A binder for this site on the cyanobacterial ribonuclease VapC had to cover a largely helical surface where aromatic rings lay among polar and charged side chains. The chemical problem was to shield the greasy parts from water without leaving the polar groups beside them short of partners. All structures and binding outcomes described here were predicted by a model, not measured.

Target sequence: MYLLDTNVCIALMKGDRRAALQFNRVFPQCYTTSIVVAELYKGVFGSQQIQRNLQALEELTTYLTVESFDLTAAEEFGRIQAELKQLGRPTGEIDALIAAVARSRSAILVTNNTRHFENIAHLQLEDWLKL

Starting minibinder, 72 residues: SNVFEGMNLEQAKRFQPYLKIQFRIAKEIAGGNKDALEALEAAYKDFENAGTNAKKLARVLEKLKEIVDALQ

A model of the two together, with the target as the first chain:
Amino acid sequence: MYLLDTNVCIALMKGDRRAALQFNRVFPQCYTTSIVVAELYKGVFGSQQIQRNLQALEELTTYLTVESFDLTAAEEFGRIQAELKQLGRPTGEIDALIAAVARSRSAILVTNNTRHFENIAHLQLEDWLKL
Amino acid sequence: SNVFEGMNLEQAKRFQPYLKIQFRIAKEIAGGNKDALEALEAAYKDFENAGTNAKKLARVLEKLKEIVDALQ
Repeated sequence: MYLLDTNVCIALMKGDRRAALQFNRVFPQCYTTSIVVAELYKGVFGSQQIQRNLQALEELTTYLTVESFDLTAAEEFGRIQAELKQLGRPTGEIDALIAAVARSRSAILVTNNTRHFENIAHLQLEDWLKL
Repeated sequence: SNVFEGMNLEQAKRFQPYLKIQFRIAKEIAGGNKDALEALEAAYKDFENAGTNAKKLARVLEKLKEIVDALQ
């Protein structure tokens, strides 16, 4: 299972060829989370082209499965935050929530910000936007 | 075999709107290229005829990739 982060979803919405190439390869296994969709809506309603960007987001959600943030992910979030605190390597709350969804499902987290997640144990990462 | 051979009905239903968006993007890349636009039109007819058939949708994606790769 491949869990797409916010920037990768934005790249797909904009037709980025690098993101499309990888998405085409593994499409049946691709998901995102309601946490990412919340960030996407925040970007839409803060933009100068709300109607256009809203349509693009609604199109994304027609072809990309959106996983809810559940109690299993909530427990995993607590574990991740405690682990990062013990390492002295905090991460942003949103990044930790996304990582919790991915790790709770043994998914590969797809992100171009791999350094944000590199200190989280047992989390597989892929960067679809590198050259 | 490829990943699309294992695609179930729900995945095929989600793949349809994705391909439609990819056709829209490919048409923009083609611009005024008459040969590419003609190839895209033929591939889009195959897309419309594919419905939710996973193997037919996979063939449409391969055709679309070939057309776009030739433009780049």

The binder met the target mainly through helix 2, with support from helix 1, the loop after it, and helix 4. Each candidate was made from, and compared with, the best design up to that point, called the template.

I25F in helix 2 likely made a far better binder than the starting design. The isoleucine had rested against only G15, in a target loop, whereas the phenylalanine covered both K14 and G15. Binder V68 also gained a contact with target R17. Glycine leaves the backbone exposed, and a broad ring probably covered it more fully. This candidate became the template.

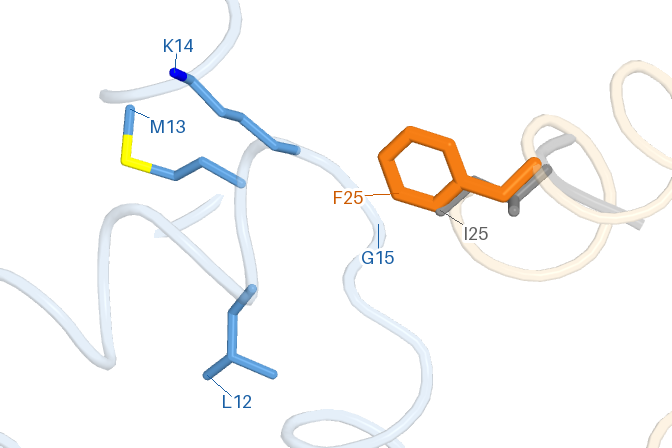
I25F, with the old side chain in gray, the new one in orange, and target L12, M13, K14 and G15 in blue. Dashes in these pictures mark polar contacts in a single prediction; the description keeps to bonds found in a majority of the models.

Given R14L in helix 2, the model expected greatly diminished binding. The arginine had lain against target Y63, but the leucine only grazed F27, T62, Y63 and T65. A shorter, branched side chain may have lacked the reach or the polar tip needed where aromatic rings met threonines. The template kept R14.

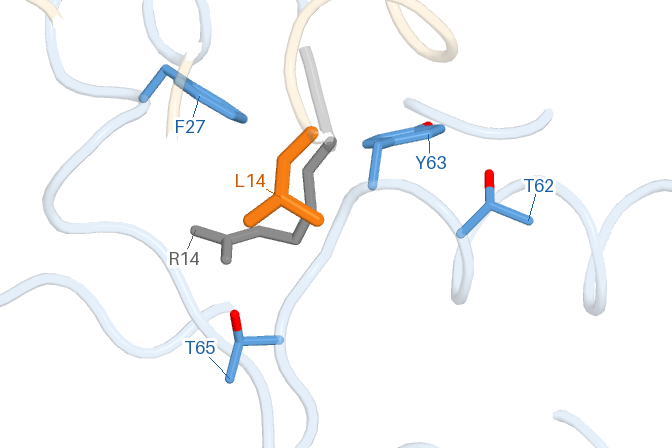
R14L beside target F27, T62, Y63 and T65.

The binder was altered by F25H, and its predicted grip was thereby loosened a great deal. In place of the phenylalanine's packing with target K14 and G15, histidine made only faint contact with L12, M13 and G15. An aromatic ring was apparently not enough when it was smaller and more polar, and F25 stayed.

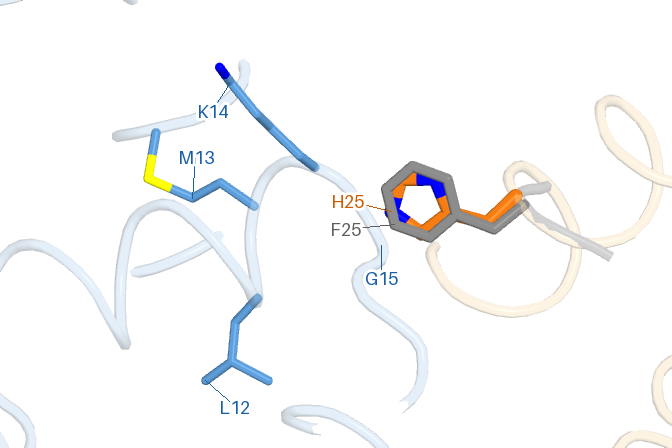
F25H with target L12, M13, K14 and G15.

The I21W variant's computed affinity decreased sharply. The isoleucine, in helix 2, had fitted against target E59 and Y63. With tryptophan the model could not place the binder reliably, so there were no new contacts to interpret. The large indole may simply have been too bulky, and the replacement was dropped.

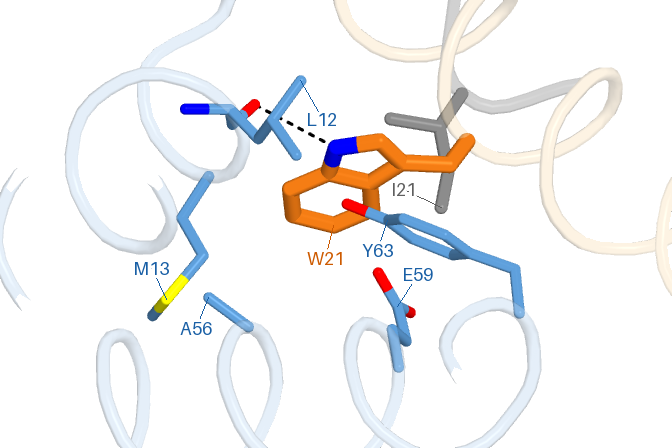
I21W among target L12, M13, A56, E59 and Y63.

L61R in helix 4 was a large loss for predicted binding. Both leucine and arginine leaned on target N24, so the contacts did not explain the result. One possibility was the cost of partly burying a charge with no acidic partner. The template retained L61.

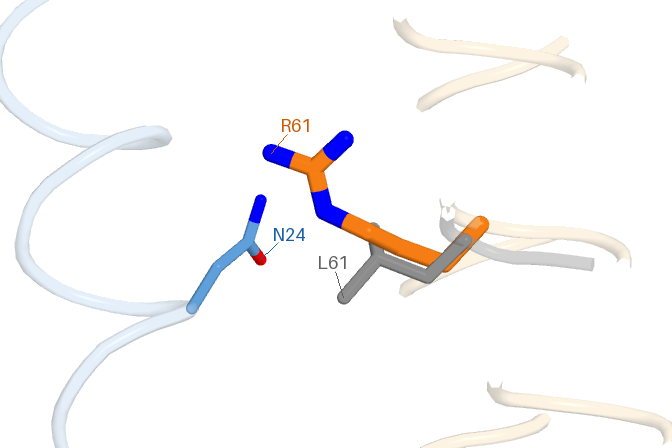
L61R next to target N24.

R24I in helix 2 likely gave a poorer binder than the template. The arginine had formed a salt bridge with target E59, whereas the short, uncharged isoleucine found no lasting contact with the target. Loss of the charge pair was the probable cause, and R24 was kept.

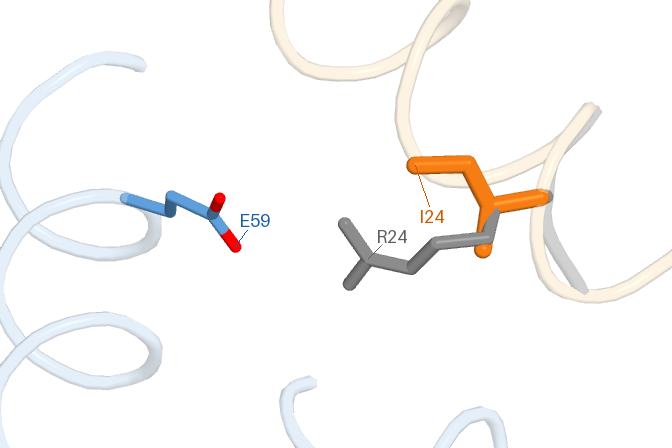
R24I and target E59.

With F4L in helix 1, binding was expected to improve. The phenylalanine had only brushed target N24, and the leucine was similarly light on N24, F27 and P28. Nearby, however, binder M7 gained packing against target P28, suggesting that the smaller side chain helped its neighbours settle. The replacement joined I25F in the template.

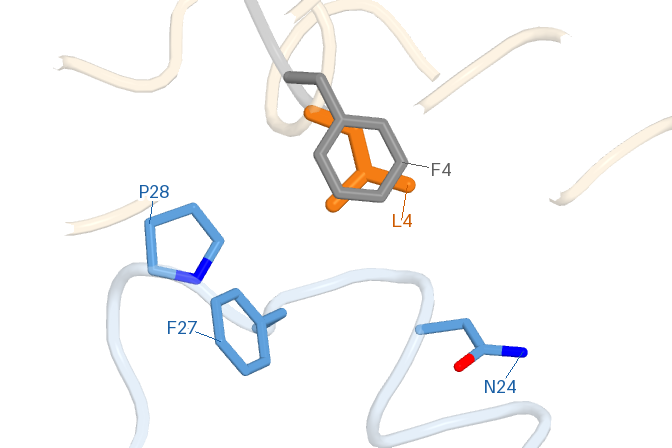
F4L near target N24, F27 and P28.

Altering the binder by R14K left its modelled grip about as it was. Lysine preserved the arginine's contact with target Y63, added one with F27 and donated a hydrogen bond to T65. Unlike leucine, it offered a long, flexible chain with a positive tip, which seemed sufficient. The added contacts brought no clear advantage, so the template was unchanged.

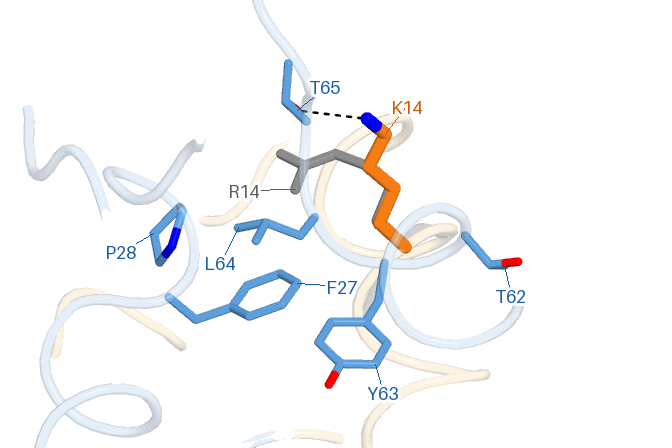
R14K with target F27, P28, T62, Y63, L64 and T65.

The F15W variant's predicted affinity fell steeply. In the template, this helix 2 phenylalanine sat against target F27, pairing two nonpolar rings. The tryptophan candidate yielded no dependable bound arrangement, leaving crowding by the larger ring as a plausible but unconfirmed explanation. F15 remained.

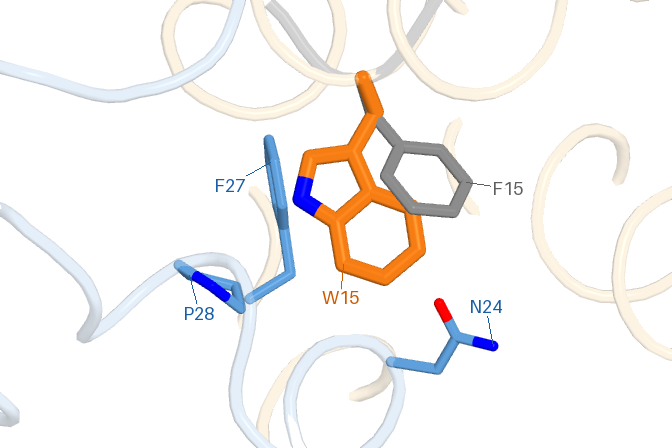
F15W, with the variant laid onto the template's pose, beside target N24, F27 and P28.

Y18T in helix 2 was a heavy loss for modelled binding. The tyrosine had nestled against target F23, N24 and Y63 and hydrogen-bonded to N24. Threonine held on to F23 and Y63 but lost both interactions with N24. Elsewhere, binder F15 picked up target F23 and binder Q22 bonded to target N24, while binder M7 lost target P28. The new contacts apparently could not make up for a side chain that combined a broad ring with a polar group, and Y18 was retained.

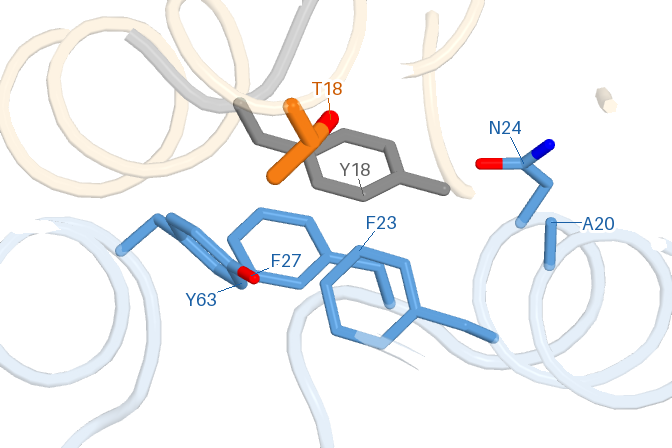
Y18T among target A20, F23, N24, F27 and Y63.

L4K likely produced a weaker binder than the template. The leucine's glancing contacts with target N24, F27 and P28 gave way to a lysine with no consistent partner, and binder V3 and M7 both lost their packing against P28. This again suggested that position 4 acted by positioning its neighbours, a role that a charged residue filled poorly. L4 stayed.

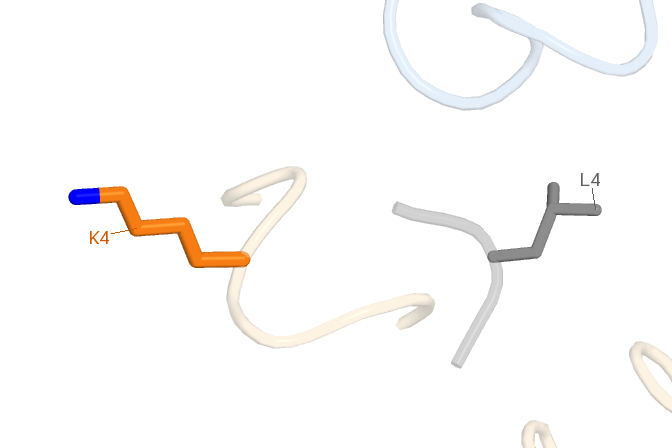
L4K, with the old binder laid onto the new pose and no target residue close enough to be drawn.

Given I29L in helix 2, the model expected essentially unaltered binding. The isoleucine had scarcely reached target R17, and the leucine made no stable target contact. Exchanging similar hydrophobic residues at the rim probably put little at stake. The replacement was not carried forward.

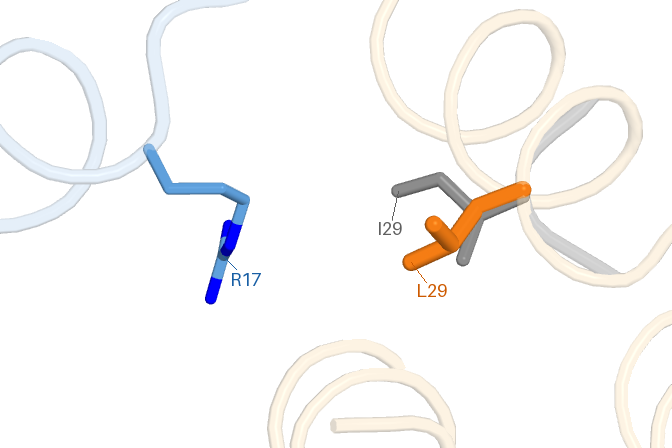
I29L near target R17.

When the binder was altered by Y18R, its predicted hold loosened severely. The tyrosine's interactions with target F23, N24 and Y63 could not be compared with new ones, because the modelled complex was too uncertain. Arginine can form hydrogen bonds, but its charge and flexibility may have suited this largely aromatic patch badly. The template kept its tyrosine.

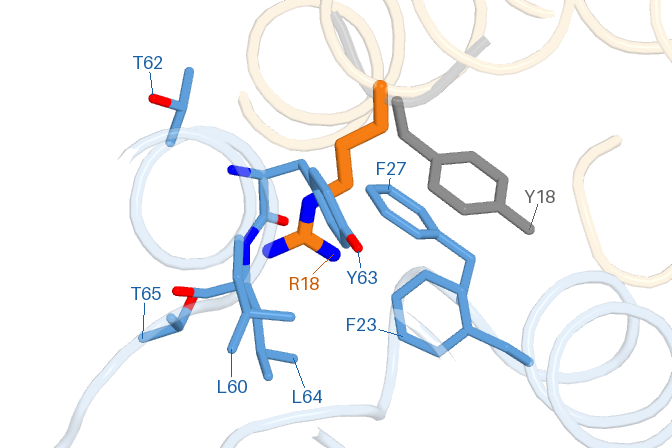
Y18R, with the variant laid onto the template's pose, among target residues including F23, F27, T62 and Y63.

The F25L variant's modelled affinity decreased. Leucine merely skimmed target G15, where phenylalanine had covered K14 and G15. Taken with the isoleucine and histidine results, this suggested that the position needed both a nonpolar character and the breadth of a ring. F25 was kept again.

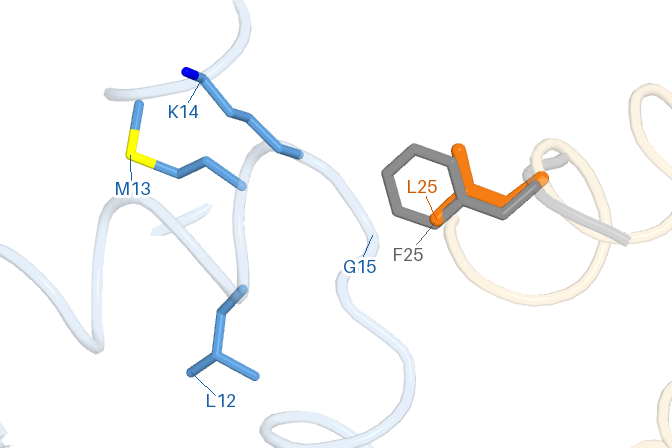
F25L beside target L12, M13, K14 and G15.

K65E in helix 4 was a gain for predicted binding. The lysine had been in marginal contact with target L21, whereas the glutamate accepted a hydrogen bond from target N24. Binder R14 also gained a hydrogen bond to the backbone of target T62. A carboxylate pairs well with an asparagine amide, and it may also have been more welcome than lysine near the positive target R17. E65 entered the template alongside L4 and F25.

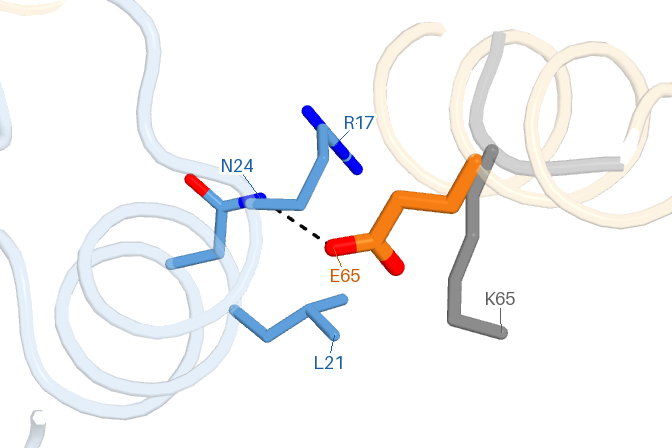
K65E with target R17, L21 and N24.

R14K, made this time in the design carrying E65, was likely on par with the template. Both side chains lay against target F27 and Y63, and the lysine exchanged the arginine's hydrogen bond to the T62 backbone for one to T65. The trade appeared to be even, and R14 remained.

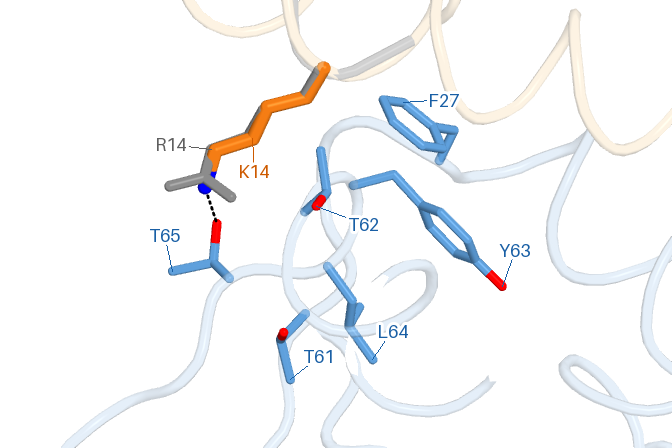
R14K among target F27, T61, T62, Y63, L64 and T65.

For Y18H, the model expected diminished binding. Histidine kept the hydrogen bond to target N24 and the packing with F23 and Y63, but gave up the tyrosine's packing with N24 and F27. Binder R14 also lost its contact with target F27 and its bond to the T62 backbone. The smaller ring seemed to supply the polar interaction without filling the space, and it was not adopted.

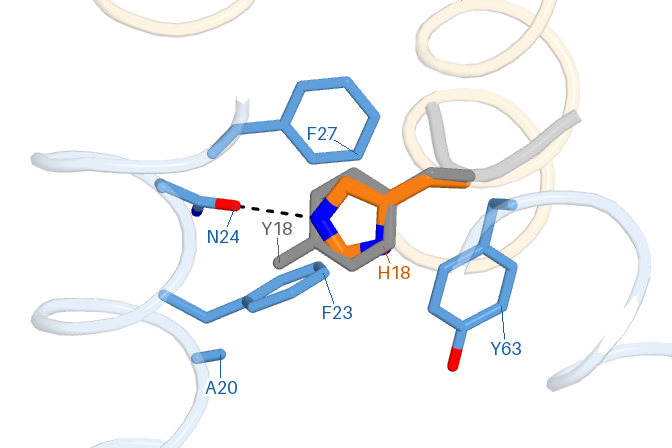
Y18H with target A20, F23, N24, F27 and Y63.

The best design overall carried F4L, I25F and K65E. Its interface was modelled with confidence, and it was predicted to bind far better than the starting design.

Final sequence: SNVLEGMNLEQAKRFQPYLKIQFRFAKEIAGGNKDALEALEAAYKDFENAGTNAKKLARVLEKLEEIVDALQ

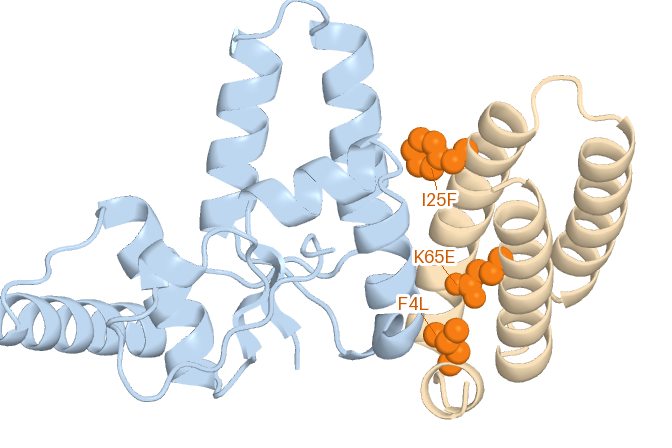
The whole final complex, with the target in pale blue, the binder in pale orange, and the side chains changed by F4L, I25F and K65E as orange spheres.

The predictions favored a binder whose helix 2 presented closely fitted rings and nonpolar side chains. Tyrosine at 18 spanned target F23, F27 and Y63 while bonding to N24, phenylalanine at 15 met target F27, isoleucine at 21 lay against target E59 and Y63, and phenylalanine at 25 covered target K14 and G15. Long, positive side chains completed this face: arginine or lysine at 14, and arginine at 24 to pair with target E59. On helix 4, the model preferred leucine at 61 and glutamate at 65, both engaging target N24. Leucine at 4 appeared to help binder V3 and M7 sit against target P28, while position 29 accepted either isoleucine or leucine.

The predictions disfavored tryptophan at binder positions 15 and 21, smaller side chains at 18 and 25, a positive charge at 4, 18 or 61, and short aliphatic residues in place of the arginines at 14 and 24.